Mutating a minibinder against a GrpB family protein

Target, a GrpB family protein from Bacillales: MRTKGGDKLPDPILILPYTDEWAKEFHSIGCQLREALGNIALRIDHIGSTAVTGLAAKPVIDIQISVASFTPLAAFKAPLESLGFSYRVENPDKSKRYFREASGDKRVHIHVRQAGSWAEQLALLYRDFLRCHPDYCHRYEQVKYELAKKTNLIVNTIQNLKNRLYGKF

Starting binder: MSNRIRLIGFREISPGHFRLRFRLSEPPTEEQLKKLVKVSRQIQGIPPEDVEIKPEKLKKGVAVFDKKGIEAIISKDGKTVEIKKVE

All structures and binding effects described here are computed predictions, not measurements.

1. What does Ser2Val/Gln32Glu do to the starting binder? Its loop residue Ser2 touches the target's Gly116 and hydrogen-bonds to that residue's backbone, while Gln32, in the binder's first helix, rests against target Trp118. Prediction: The modelled interaction gets weaker, and the starting binder remains the working design. The variant cannot be placed reliably on the target. Losing the serine hydroxyl or putting a charge beside the tryptophan could each be responsible.

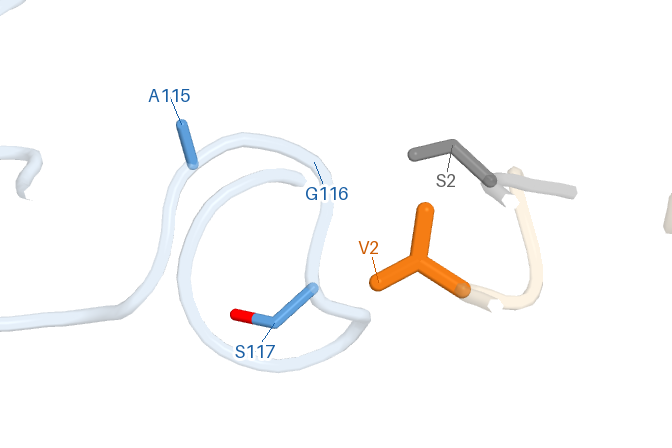
Ser2Val near target Ala115, Gly116 and Ser117, with the old side chain gray, the new one orange and the target's residues blue. The close-ups each come from a single predicted structure, whose polar contacts are dashed; a bond that most other predictions lack is treated as absent in the text.

2. How does Ser2Asp/Phe18Tyr/Gln32Arg/Ile46Arg fare? Ser2 and Gln32 meet target Gly116 and Trp118, respectively. Phe18, on the binder's second strand, lies against target Tyr136, and its loop residue Ile46 has no lasting contact. Prediction: These mutations are predicted to impair binding and are dropped. With no dependable bound structure, the loss cannot be traced to any one of them.

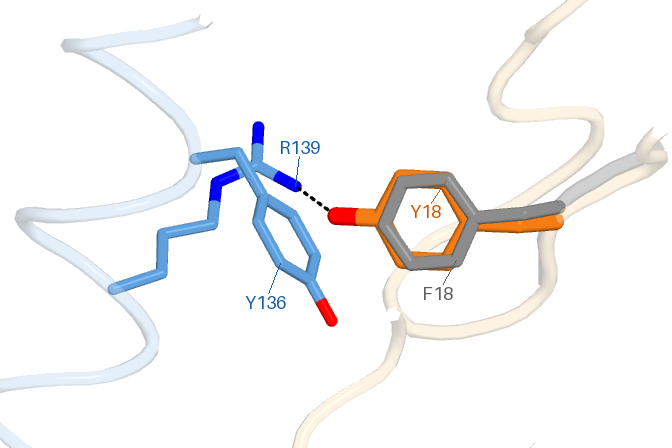
Phe18Tyr beside target Tyr136 and Arg139.

3. What follows from Leu24Phe/Gly45Asp? Leu24, on the binder's second strand, touches target Trp118, whereas Gly45 sits in a binder loop without a regular partner. Prediction: Modelled binding becomes much weaker, so neither mutation is kept. How the variant would sit is uncertain. A larger ring might crowd Trp118, or aspartate might be costly to shield from water.

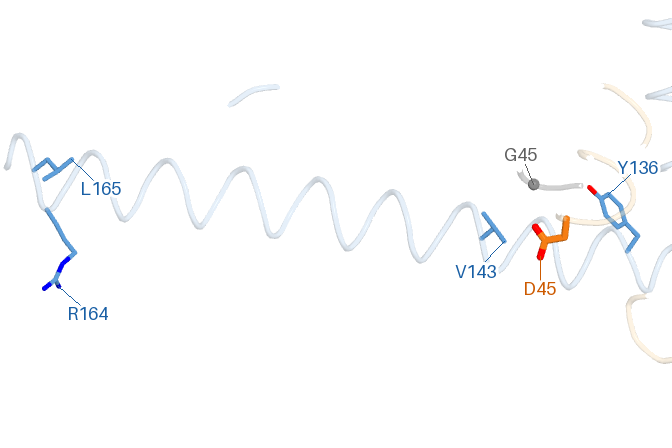
Gly45Asp with target Tyr136, Val143, Arg164 and Leu165.

4. What about Gly45Leu/Pro47Gln, at two binder loop positions that make no sustained contact with the target? Prediction: The pair is predicted to improve binding, and this variant becomes the working design. Leu45 now reaches target Tyr140 and Val143, while Gln47 finds no regular partner. Leucine plausibly covers a nonpolar patch that glycine leaves open, although removing the proline could also help by reshaping the loop.

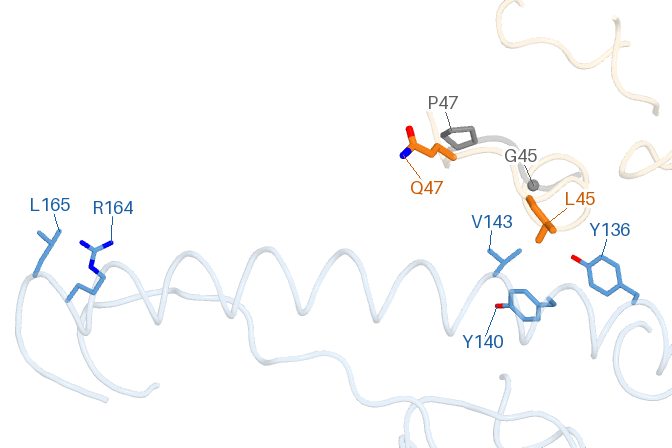
Gly45Leu/Pro47Gln with nearby target residues, including Tyr136, Tyr140 and Val143.

5. How does the working design respond to Ile5Tyr/Gly16Tyr/Gln32Trp/Ile43Val? Ile5, on its first strand, nestles among target Trp118, Gln121, Leu122 and Leu125, with a backbone hydrogen bond to Gln121. Its loop residue Gly16 grazes target Arg139, and Gln32 meets Trp118. Ile43, in its first helix, contacts target Tyr126, Phe129 and Tyr136, with a backbone hydrogen bond to the last. Prediction: The modelled interaction gets far weaker, and the variant is discarded. No clear binding arrangement emerges. Tyrosine may be too bulky for the space around position 5, but the other mutations could matter as much.

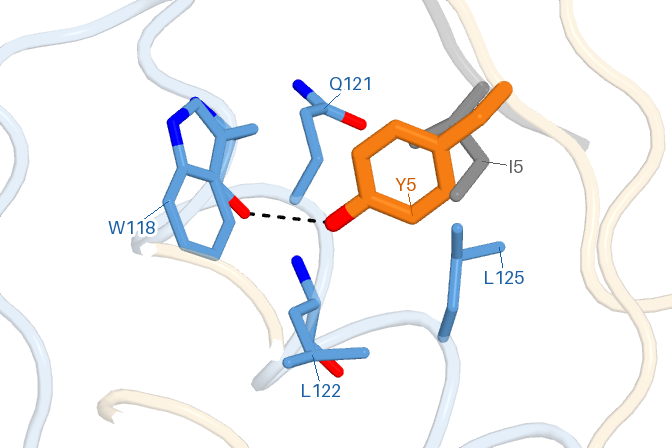
Ile5Tyr among target Trp118, Gln121, Leu122 and Leu125.

6. What happens with Lys35Met alone? The lysine, in the binder's first helix, lies against target Trp118. Prediction: The modelled interaction gets stronger, and Met35 joins the working design. It keeps the Trp118 contact and adds target Ala119 and Leu122. Methionine is long and flexible like lysine but has no charged tip, which probably lets it settle more fully onto this hydrophobic face of the target helix.

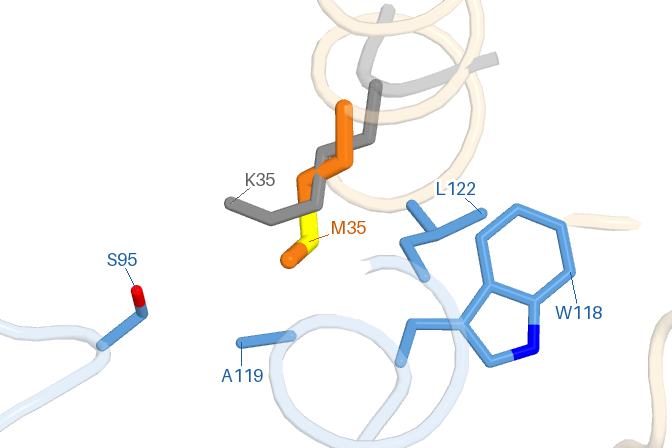
Lys35Met with target Ser95, Trp118, Ala119 and Leu122.

7. What is the effect of Ile5Pro/Glu26Lys/Leu45Gly/Val62Leu? Ile5 touches target Trp118, Gln121, Leu122 and Leu125, and Leu45 rests on target Tyr140. The binder's loop residues Glu26 and Val62 have no persistent contacts. Prediction: The set is predicted to impair binding severely and is not kept. Pro5 retains Trp118 and Leu122 but loses Leu125 and Gln121, including the backbone hydrogen bond. Gly45 gives up Tyr140 and only brushes target Val143. Binder Asn3 also loses its backbone bond to Gln121, though Ser2 gains one to Trp118. Proline, which lacks an amide hydrogen, likely disturbs the strand's bonding, and the missing leucine may add to the cost.

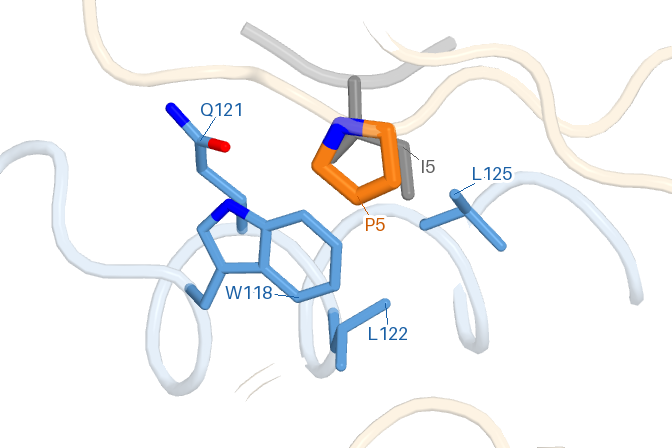
Ile5Pro facing target Trp118, Gln121, Leu122 and Leu125.

8. What does Gln32Glu do by itself, replacing the binder's neutral amide beside target Trp118 with a carboxylate of similar size? Prediction: This single mutation makes the modelled interaction much weaker, so Gln32 stays. The variant has no trustworthy placement from which to read contacts. Because the shape hardly changes, the likely cause is the negative charge, which prefers water to the face of an aromatic ring.

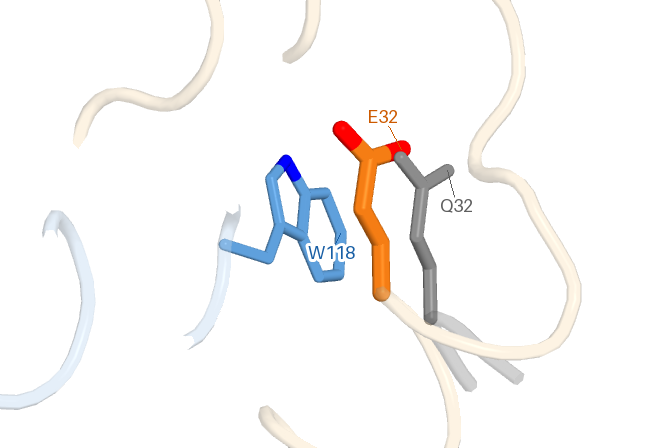
Gln32Glu beside target Trp118, with the variant laid onto the earlier design's pose.

9. Where does Ile5Thr/Gln32Glu/Leu36Ala/Gln42Gly lead? Ile5 sits against the target helix from Trp118 to Leu125. In the binder's first helix, Gln32 and Leu36 touch target Trp118, and Gln42 touches target Tyr126. Prediction: Computed binding is greatly impaired, leaving the working design unchanged. The bound arrangement is unresolved. Gln32Glu could account for the loss alone, and the smaller side chains elsewhere may remove useful packing too.

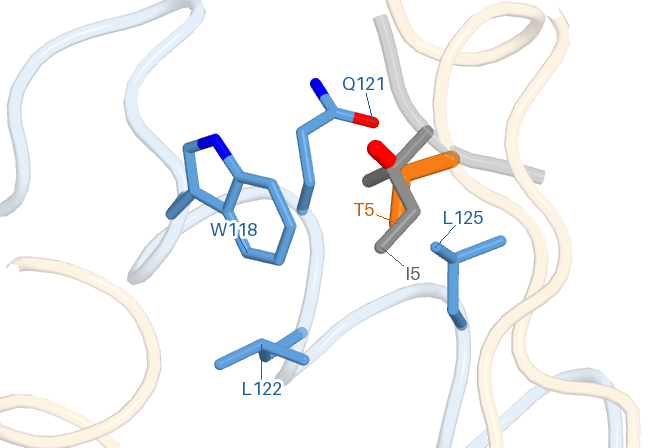
Ile5Thr with target Trp118, Gln121, Leu122 and Leu125.

10. How about Asn3Leu/Arg4Tyr/Phe18His/Leu36Glu? In the binder's opening loop, Asn3 leans on target Trp118 and forms backbone hydrogen bonds with it and Gln121, while Arg4 skims both. Phe18 meets target Tyr136, and Leu36 meets Trp118. Prediction: A far weaker modelled interaction rules this variant out, and its contacts cannot be assigned with confidence. Glu36 would put an acid near Trp118, as Glu32 would, though nothing here separates its effect from the rest.

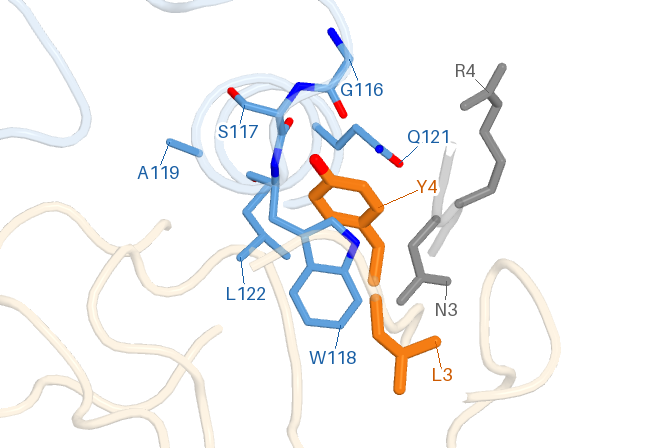
Asn3Leu/Arg4Tyr near target Gly116, Trp118 and Gln121, with the variant laid onto the earlier design's pose.

11. What comes of Ser2Pro/Ile5Val/Gln42Arg/Gln47Pro? In the working design, Ser2 no longer has a consistent contact, and Ile5 still meets target Trp118, Gln121, Leu122 and Leu125. Gln42 lies against target Tyr126, and Gln47 grazes target Leu147. Prediction: Together they are predicted to improve binding, and all are carried forward. Pro2 rests on target Gly116. Val5 gives up Leu125 but keeps the other contacts and the backbone bond to Gln121. Arg42 stays on Tyr126, the restored Pro47 has no regular partner, and binder Asn3 stops leaning on Trp118. The prolines may stiffen their loops, and arginine can pair favorably with an aromatic ring, but no single mutation can claim the gain.

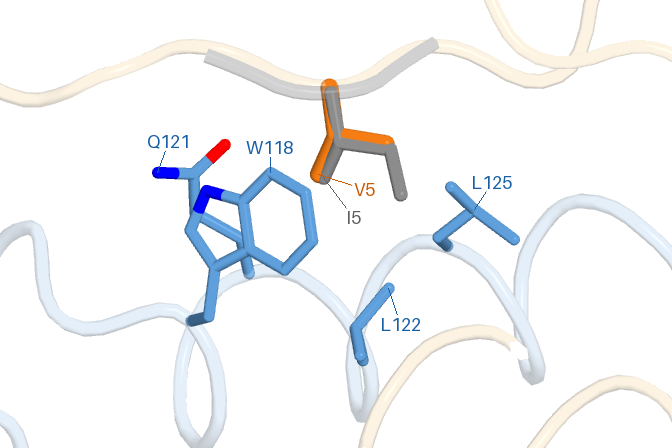
Ile5Val against target Trp118, Gln121, Leu122 and Leu125.

12. What changes with Pro2Glu/Arg42His? Binder Pro2 touches target Gly116, and binder Arg42 lies along target Tyr126. Prediction: The modelled interaction weakens sharply, so Pro2 and Arg42 remain. Glu2 still meets Gly116, but His42 makes only glancing contact with target Tyr126 and Tyr136. Histidine may lack the reach of arginine or glutamine, and replacing the proline may loosen the opening loop.

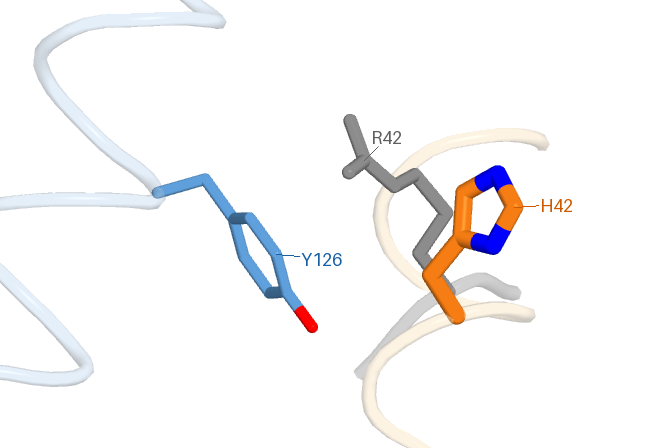
Arg42His next to target Tyr126.

13. What does Leu45Tyr do, putting an aromatic ring where the binder's loop leucine meets target Tyr140? Prediction: It is predicted to impair binding, and Leu45 is retained. Tyr45 touches target Tyr136 as well as Tyr140, and binder Asn3 regains its packing against target Trp118. These added contacts do not explain the loss; touching more residues need not mean a better fit.

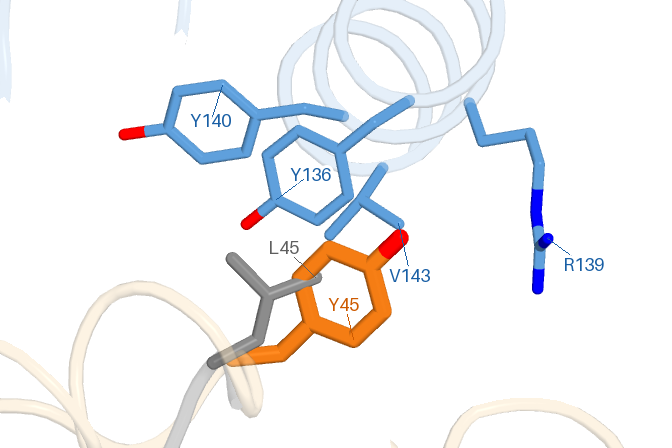
Leu45Tyr among target Tyr136, Arg139, Tyr140 and Val143.

14. How does Arg6Met/Leu7Asn play out on the binder's first strand? Arg6 just brushes target Leu125, while Leu7 sits against target Leu125 and Phe129. Prediction: Binding is much weaker in the model, and both mutations are dropped. Neither new residue keeps a lasting contact. Binder Pro2 loses target Gly116, Asn3 loses its backbone bond to target Gln121, and Ile43 loses its packing against target Tyr136, although Asn3 picks up packing with target Trp118 and Ile8 with Leu125. A polar asparagine may remove a hydrophobic anchor and let the interface shift.

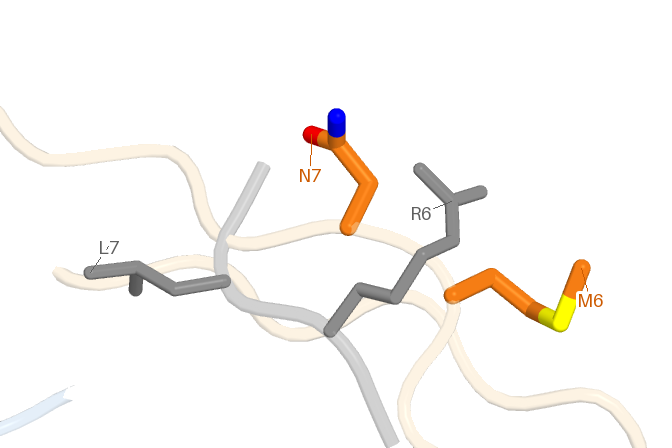
Arg6Met/Leu7Asn, with the old binder laid onto the new pose and no target residue close enough to be drawn.

15. What does Arg6Glu do alone, reversing the charge of a binder residue that only grazes target Leu125? Prediction: The modelled interaction is essentially unchanged, and the working design keeps Arg6. Glu6 touches Leu125 just as lightly, and binder Asn3 gains packing against target Trp118. This tolerance suggests that Leu7Asn is the more damaging half of the previous variant.

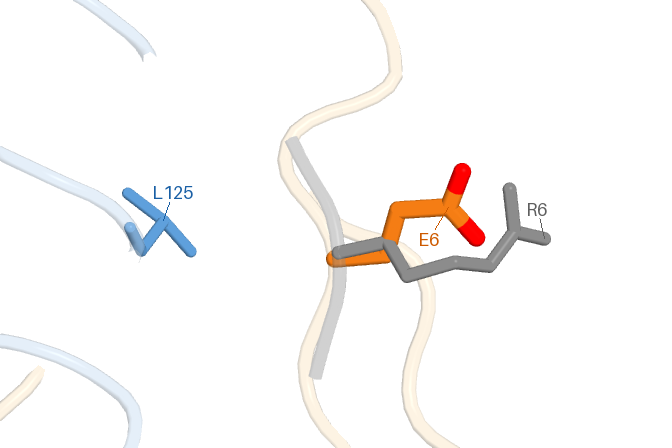
Arg6Glu beside target Leu125.

The best design overall is variant 11, which is predicted to bind far better than the starting binder. It carries Ser2Pro/Ile5Val/Lys35Met/Gln42Arg/Gly45Leu, with position 47 back to proline.

Final binder: MPNRVRLIGFREISPGHFRLRFRLSEPPTEEQLKMLVKVSRRIQLIPPEDVEIKPEKLKKGVAVFDKKGIEAIISKDGKTVEIKKVE

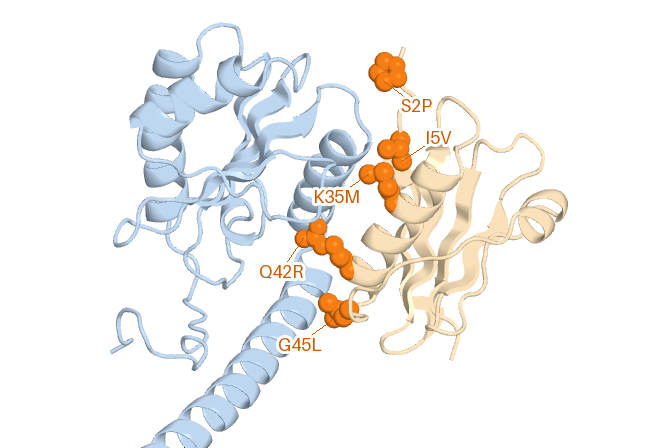
The whole final complex, with the target pale blue, the binder pale orange and the side chains that differ from the start as orange spheres.

The predictions favor a binder that covers the target's hydrophobic helical surface from Trp118 to Tyr140. Around target Trp118 and Leu122, they favor nonpolar side chains at binder Val5, Leu24, Met35 and Leu36, together with a neutral Gln32. Further along, binder Leu7, Phe10, Phe18, Phe22 and Ile43 cover target Leu125, Tyr126, Phe129, His133 and Tyr136, and Leu45 extends the cover to target Tyr140. Backbone hydrogen bonds from binder Asn3, Val5 and Ile43 accompany this packing, as does a salt bridge from Glu12 to target Arg139, which no variant tests. Binder Pro2 on target Gly116 and the long Arg42 on target Tyr126 are favored only as part of a group.

Single mutations give the firmest predicted preferences: methionine over lysine at binder position 35, glutamine over glutamate at 32, leucine over tyrosine at 45, and tolerance of either charge at 6. The combined mutations argue, less certainly, against tyrosine, threonine or proline at 5, asparagine at 7, and glycine or aspartate at 45. Above all, the predictions favor keeping the hydrophobic contacts intact and negative charge away from the target's Trp118.